The target is an SseB family protein from Micrococcaceae.

Target sequence: MSEQQPESTLGENPNEPFNDVERAIVDGAEGKLGNNDVLSKIVTSSLFFLTAEEVTDDSKVVQPLILQGPDEKPVLAVFTHPARVAQNFIDSAPYAVTISGGEALRQAEGLGVAINPGHPIGLVLDEENVKALKELLEEN

Starting antibody Fv, with VH and VL each numbered sequentially: VH: QVQLVQSGAEVKKPGASVKVSCKASGYTFTRYSMNWVRQAPGQGLEWMGDINLKNGNTQYDKKFQGRVTMTRDTSISTAYMELSRLRSDDTAVYYCARMDIHRVTPTGFDVWGQGTTVTVSS VL: DIQMTQSPSFLSASVGDRVTITCRASQGIYNALAWYQQKPEKAPKRLIYAADKSSSGVPSRFSGSGSGTEFTLTISSLQPEDFATYYCQQLFEYPYTFGQGTKLEIK

The predicted pose of the binder on its target:
């Protein structure tokens, strides 16, 4: 069956992917796409992180939203679409800064990276995974 | 004080091109995208495309792909929309409108230009 | 592309009436919806964004509600200056499509 919207009058499906990076994450979770292909898609995709204060050309320090990930280890929160951002994150960090997935990995010094934290279409890369991926990006 | 001022009305022949300018004042130009929307006489609003004013990246509605070019000059806070190979059904008022691209919340278009009438006639 | 369907296309109402205009999206758009008012020969003016947030300077009689696929603009007590055409617009994904418009006449 090709992709069709549910018959519901509400028309919402929260697990439907919104874009190509979300489709890759879903396909990876379903075994339809290998892990390296999912990560390659993330690396080349446009994502965003959140800040409490607007980032301008004059900003010297950027403080992205950092969450406690698995085992209370810190993760950089990144998102694939505004609709994946829970309201409580917007309340504390209403500004979005666009970043490629590759640059997000490079900037996550000593951190994991969580894509769409709190949403089924997402994933968490722990600090060791981030470190390994950064080394692969530098070789290529 | 925040305003968008567009270039004046244009009369064109079929097959020609038109370039409409939109000059911004009263705010930081590169914080926003500039959107172009047209309205044919007696008709509704039609989104044509946008341009990120900091990096110049564009998105066009496929209806206009291949005929529209959106550009900007950050040194004079001005955005441009050029539509080529004009035909009579391109007769419309063309608006520029800004959108905040730094907030997560979807804001829509908070400031609009006054509109530029383009008439395409034989 | 996401199609935005407004109803009614035309509405006649009296000063003081409560008016409701609806907008339906062809797929879920969460809260990524704005409402605009356009008077003859003028540029549109944003009334509501993010489905329910009022723009600065918009009279309190204008309110928005809804999420997902169904959205409403309500004018709680219609005033003579409210005759205009009203448009919804989705900002969930490109292209940022508008509804076809609702022309409101005061009678």
């Amino acid at each position: 069956m090709s992709e069709q919207q549910p018959e519901s009058t509400l028309g919402e499906n929260p697990n439907e992917p919104f874009n190509d990076v979300e489709r890759a994450i879903v396909d990876g979770a379903e075994g339809k796409l290998g892990n390296n292909d999912v990560l390659s898609k993330i690396v080349t995709s446009s994502l965003f992180f959140l800040t409490a204060e607007e980032v301008t050309d004059d900003s010297k320090v950027v403080q992205p939203l950092i969450l406690q990930g698995p085992d209370e280890k810190p993760v950089l929160a990144v998102f694939t679409h505004p609709a994946r951002v829970a309201q409580n994150f917007i309340d504390s960090a209403p500004y979005a800064v666009t970043i490629s997935g590759g640059e997000a990995l490079r900037q996550a010094e000593g951190l994991g990276v969580a894509i769409n934290p709190g949403h089924p279409i997402g994933l968490v890369l722990d600090e060791e995974n981030v470190k390994a991926l950064k080394e692969l990006l530098e070789e290529n | 004080q925040v305003q968008l001022v567009q270039s004046g009305a244009e009369v064109k022949k079929p097959g020609a091109s038109v370039k409409v300018s939109c000059k911004a004042s009263g705010y930081t130009f590169t914080r926003y995208s500039m959107n172009w929307v047209r309205q044919a006489p007696g008709q509704g609003l039609e989104w044509m495309g946008d341009i990120n004013l900091k990096n110049g990246n564009t998105q066009y509605d496929k209806k206009f792909q291949g005929r529209v070019t959106m550009t900007r000059d950050t040194s004079i806070s001005t955005a441009y929309m050029e539509l080529s190979r004009l035909r009579s059904d391109d007769t419309a008022v063309y608006y520029c409108a800004r959108m905040d691209i730094h907030r997560v919340t979807p804001t829509g278009f908070d400031v609009w230009g006054q509109g530029t009438t383009v008439t395409v006639s034989s | 592309d996401i199609q935005m369907t407004q109803s009614p296309s035309f509405l006649s109402a009296s000063v003081g009436d409560r008016v409701t205009i609806t907008c339906r999206a062809s797929q879920g758009i969460y809260n990524a919806l704005a409402w605009y008012q356009q008077k003859p020969e003028k540029a549109p003016k944003r009334l509501i964004y993010a489905a329910d947030k009022s723009s600065s300077g918009v009279p309190s009689r204008f309110s928005g509600s809804g999420s997902g696929t169904e959205f409403t603009l309500t004018i709680s007590s219609l005033q003579p200056e409210d005759f205009a055409t009203y448009y919804c617009q989705q900002l969930f994904e490109y292209p940022y499509t508008f509804g076809q418009g609702t022309k409101l006449e005061i009678k």

Every structure and outcome here is computed, and none comes from a lab measurement.

## Variant 1

Is the variant with VH R103K, VH V104K and VL Y30V worth pursuing?

Prediction: No, it binds far worse. In the parent, VH R103 packs against and hydrogen-bonds to target Y95, VH V104 nestles among target P82, V85, I90 and A96, and VL Y30 rests on target A83. The variant cannot be placed reliably. A charged lysine in valine's greasy niche is a plausible culprit, though all three edits could contribute.

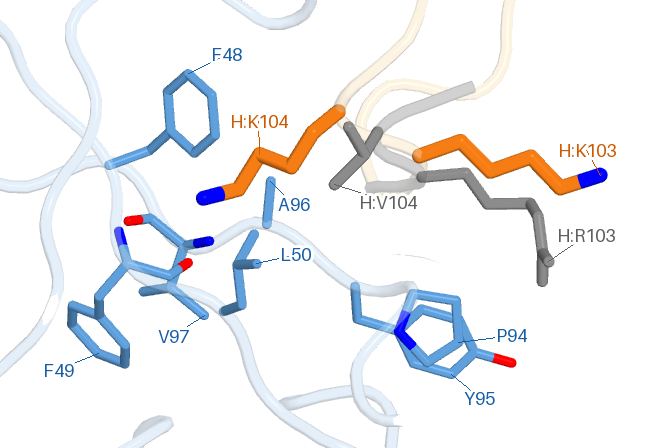
VH V104K and R103K are overlaid on the parent's pose near target P94, Y95 and A96, with old side chains gray, new ones orange and target residues blue. The close-ups each come from a single predicted structure, whose polar contacts are dashed; a bond that most other predictions lack is treated as absent in the text.

## Variant 2

What happens to binding with VL Y30S and A32N?

Prediction: Binding decreases. Serine gives up the tyrosine's packing against target A83, while VL N32 only grazes target H81. VH V104 gains contact with target P94 and Y95, apparently too little to compensate.

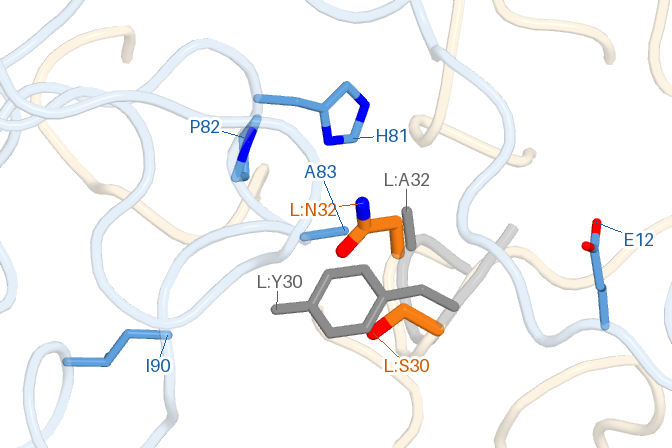
VL Y30S and A32N are shown with target H81, P82 and A83.

## Variant 3

Are VH R31H, VH V104S and VL F92Y bad news for binding?

Prediction: Yes, binding suffers badly. The parent's VH R31 forms a salt bridge with target E54, which a mostly neutral histidine would struggle to keep. Serine offers less hydrophobic surface than VH V104, and tyrosine adds a hydroxyl where VL F92 meets target F18 and H81. With no dependable pose, these remain possible explanations.

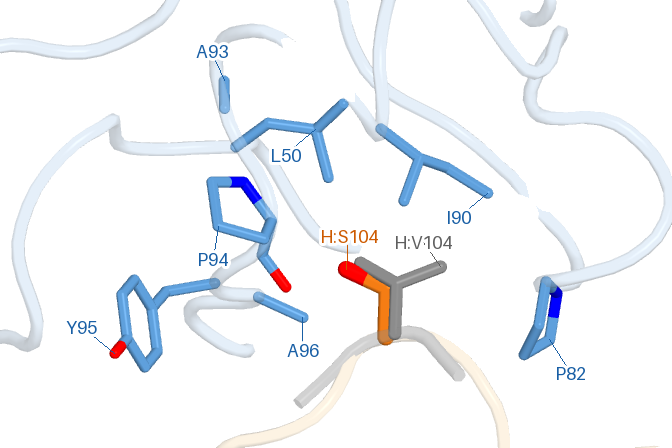
VH V104S is overlaid on the parent's pose near target P82, I90 and A96.

## Variant 4

Do VH N57D, VH T105P and VL S54D enhance affinity, reduce it or leave it alone?

Prediction: They sharply reduce it. Of the original residues, only VH T105 has even a light steady contact, with target I90. The variant's placement is uncertain, so contacts cannot explain the drop. Proline restricts the backbone and may distort CDR-H3.

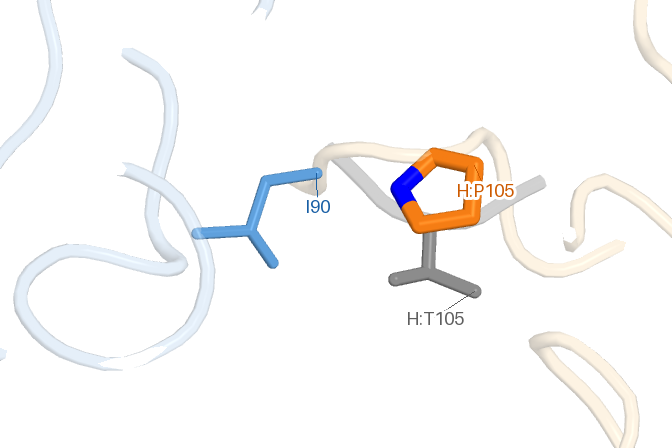
VH T105P is shown beside target I90.

## Variant 5

Is the combination of VH N57D, I101L and H102G worth pursuing?

Prediction: Yes, it binds better, and it becomes the parent. Two previously idle positions reach the target: VH D57 hydrogen-bonds to target S46, and VH L101 brushes target A96 and T98. Glycine loses the histidine's hydrogen bond to target E54 but keeps the backbone pairing with target A96.

The pose shifts, adding hydrogen bonds from VH N55 to target S46 and from VH K54 to the backbone of target T98. In exchange, VH K54 loses its salt bridge to target D57, VH R103 its hydrogen bond to target Y95, and VH V104 its packing against target A96. Removing the histidine's bulk may permit this reseating, but no edit is tested alone.

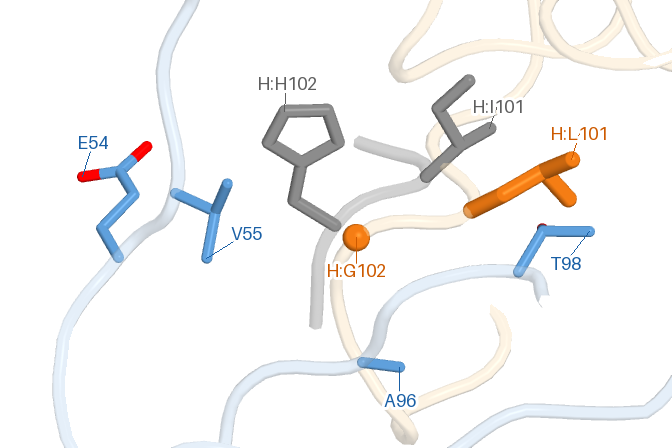
VH H102G and I101L are shown with target E54, A96 and T98.

## Variant 6

How does binding respond to VH M99E and VL Y30H?

Prediction: Binding increases, and both edits carry forward. Neither residue at VH 99 makes steady target contact. VL Y30 skims target E12, P14, F18 and A83, whereas histidine skims only A83. These contacts do not explain the gain.

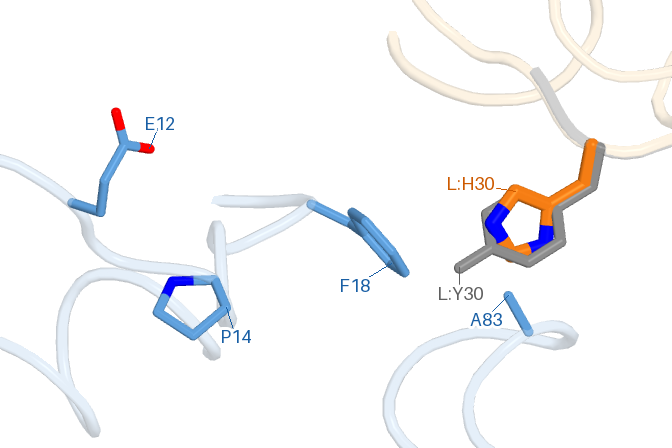
VL Y30H is shown with target E12, P14, F18 and A83.

## Variant 7

Do VH G102R, VL H30Y and VL E93S spell trouble for binding?

Prediction: Yes, binding falls steeply. No reliable pose emerges. Arginine may crowd the spot where VH G102 pairs with the backbone of target A96. The VL edits also undo the recent histidine and shorten a side chain that grazes target P17 and F18.

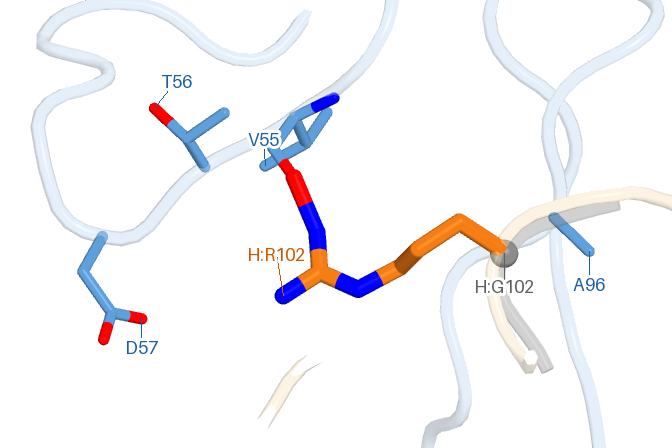
VH G102R is shown with target V55, T56, D57 and A96.

## Variant 8

Is the set VH N52Q, G102I and R103K affinity-enhancing, affinity-reducing or neutral?

Prediction: Strongly affinity-reducing. In the parent, these positions respectively hydrogen-bond to target T98, pair with target A96 and lie against target Y95. The variant has no trustworthy pose. Bulk at VH 102 is again a suspect, although a longer amide or the loss of arginine's flat tip could also matter.

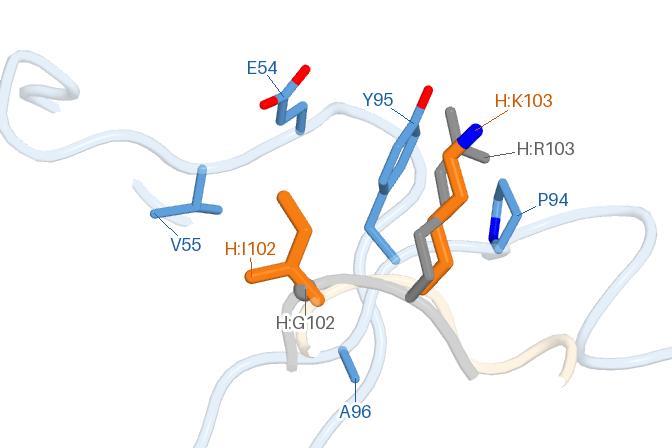
VH G102I and R103K are shown with target E54, Y95 and A96.

## Variant 9

Are VH K54Y and G102A worth taking further?

Prediction: No, the variant binds far worse. Tyrosine loses the lysine's hydrogen bond to the backbone of target T98. Alanine still pairs with target A96, but VH N52 lets go of target T98 and VH R103 leaves target Y95. A backbone bond gained between VH V104 and target P94 does not rescue it.

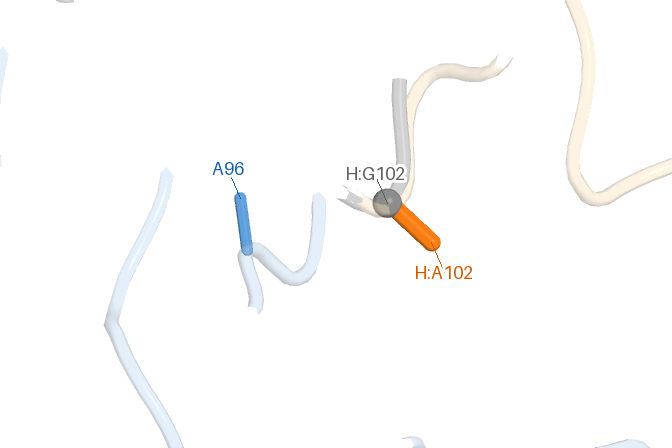
VH G102A is shown beside target A96.

## Variant 10

What happens to binding with VL H30F, F92Y and E93V?

Prediction: Binding decreases sharply. VL F30 loses the light touch on target A83. VL Y92 keeps its backbone hydrogen bond to target H81 but stops packing against it, perhaps because the added hydroxyl fits poorly. Although VL V93 now packs against target F18, the pose shifts and VH N52 loses its bond to target T98.

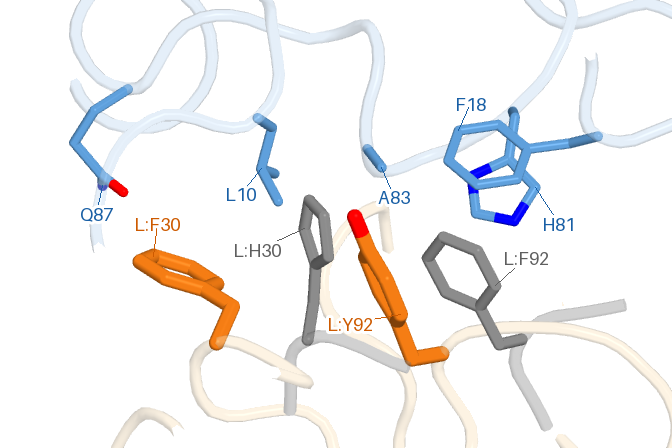
VL F92Y and H30F are shown with target F18, H81 and A83.

## Variant 11

Are VH T28S and G102A bad news for binding?

Prediction: Yes, binding suffers greatly. Serine loses the threonine's glancing contacts with target T56 and D57. Alanine keeps the pairing with target A96, and VH R103 and V104 regain some starting contacts, but VH N52, K54 and N55 lose their hydrogen bonds to target T98 and S46. Together, the alanine variants suggest that even a methyl here can unseat CDR-H2, though neither isolates it.

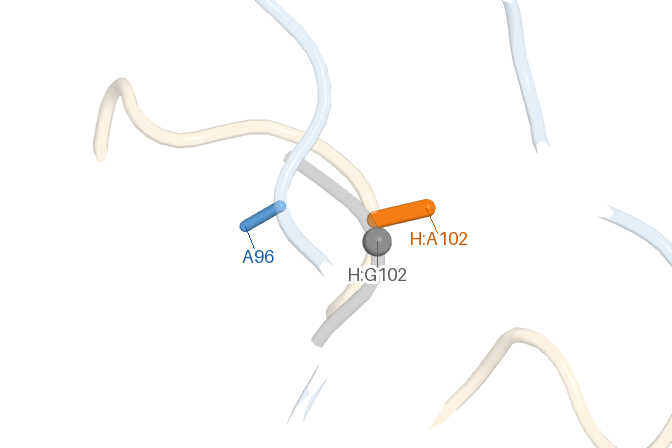
VH G102A is shown with target A96.

## Variant 12

How would you classify the effect of VH K54N, G102W and R103V on affinity?

Prediction: Strongly affinity-reducing. The Fv finds no convincing placement. Tryptophan probably cannot fit where glycine meets target A96, and the shorter residues at VH 54 and 103 may fail to reach target T98 and Y95.

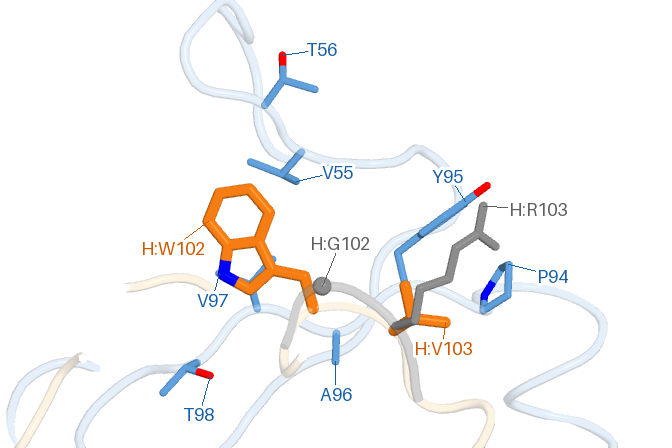
VH G102W and R103V are shown with target Y95, A96 and T98.

## Variant 13

Is the variant with VH T28H, VH T30H and VL E93Y worth pursuing?

Prediction: Yes, it binds better and becomes the parent. Light touches turn into packing, with VH H28 against target T56 and D57, and VL Y93 against target F18. The broad rings plausibly cover these loops better. VH H30 loses the threonine's hydrogen bond to target D57, but the backbone of VH F29 gains one.

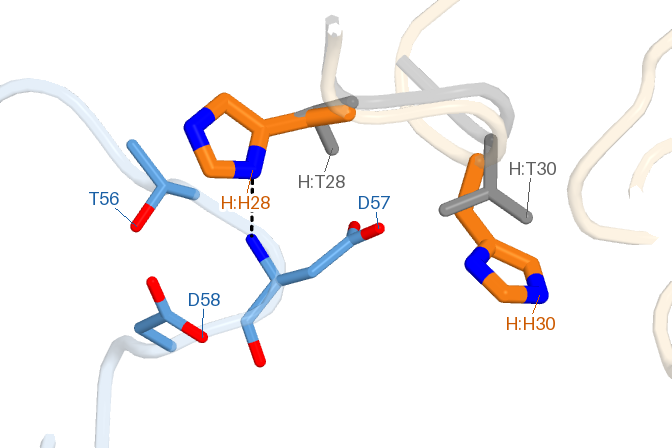
VH T28H and T30H are shown with target T56, D57 and D58.

## Variant 14

What do VH H30K, VH V104L and VL Y93N do to binding?

Prediction: Binding decreases sharply. The contacts offer no clear reason. VH K30 gains packing and a backbone hydrogen bond with target D57, while VL N93 stays against target F18 and hydrogen-bonds to its backbone and to target H81. VH L104 keeps target V85 and I90 but trades target P82 for F48 and L50. A busier interface need not be a better one.

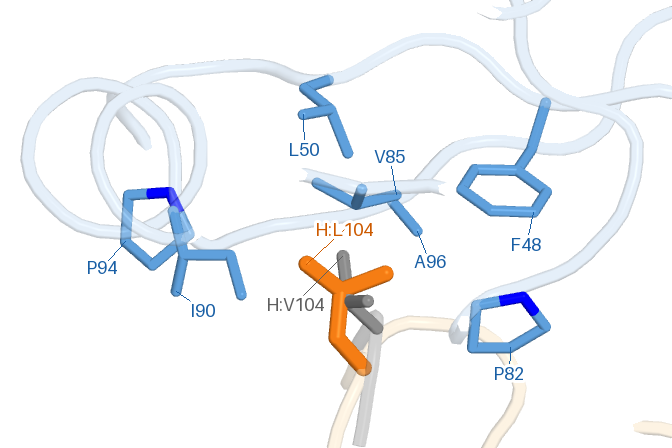
VH V104L is shown with target F48, L50, P82, V85 and I90.

## The resulting design

Variant 13 is the best overall, predicted to bind far better than the start. It carries VH T28H, T30H, N57D, M99E, I101L and H102G, plus VL Y30H and E93Y.

Final sequence: VH: QVQLVQSGAEVKKPGASVKVSCKASGYHFHRYSMNWVRQAPGQGLEWMGDINLKNGDTQYDKKFQGRVTMTRDTSISTAYMELSRLRSDDTAVYYCAREDLGRVTPTGFDVWGQGTTVTVSS VL: DIQMTQSPSFLSASVGDRVTITCRASQGIHNALAWYQQKPEKAPKRLIYAADKSSSGVPSRFSGSGSGTEFTLTISSLQPEDFATYYCQQLFYYPYTFGQGTKLEIK

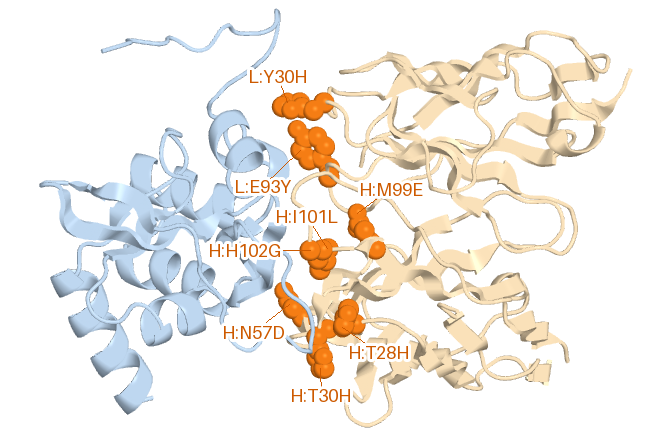
The final complex shows the target in pale blue and the binder in pale orange, with side chains changed from the start as orange spheres.

## What this target wants

Because the edits come in groups, preferences at single positions are inferences. In CDR-H3, the predictions favor glycine at VH 102 for backbone pairing with target A96, arginine at VH 103 against target Y95, and a compact valine at VH 104 among target P82, V85 and I90.

Around that core, they favor polar side chains: VH N52 and K54 bonding to target T98, VH N55 and D57 to target S46, and a positive VH R31 opposite target E54. Rings suit the target's loops, with VH H28 on target T56 and D57, VL F92 on target F18 and H81, and VL Y93 on target F18.

The predictions argue against adding a side chain at VH 102 in this pose, placing charged, polar or larger residues at VH 104, and using proline at VH 105 or tyrosine at VL 92. They also disfavor trading the CDR-H2 hydrogen bonds for contacts elsewhere.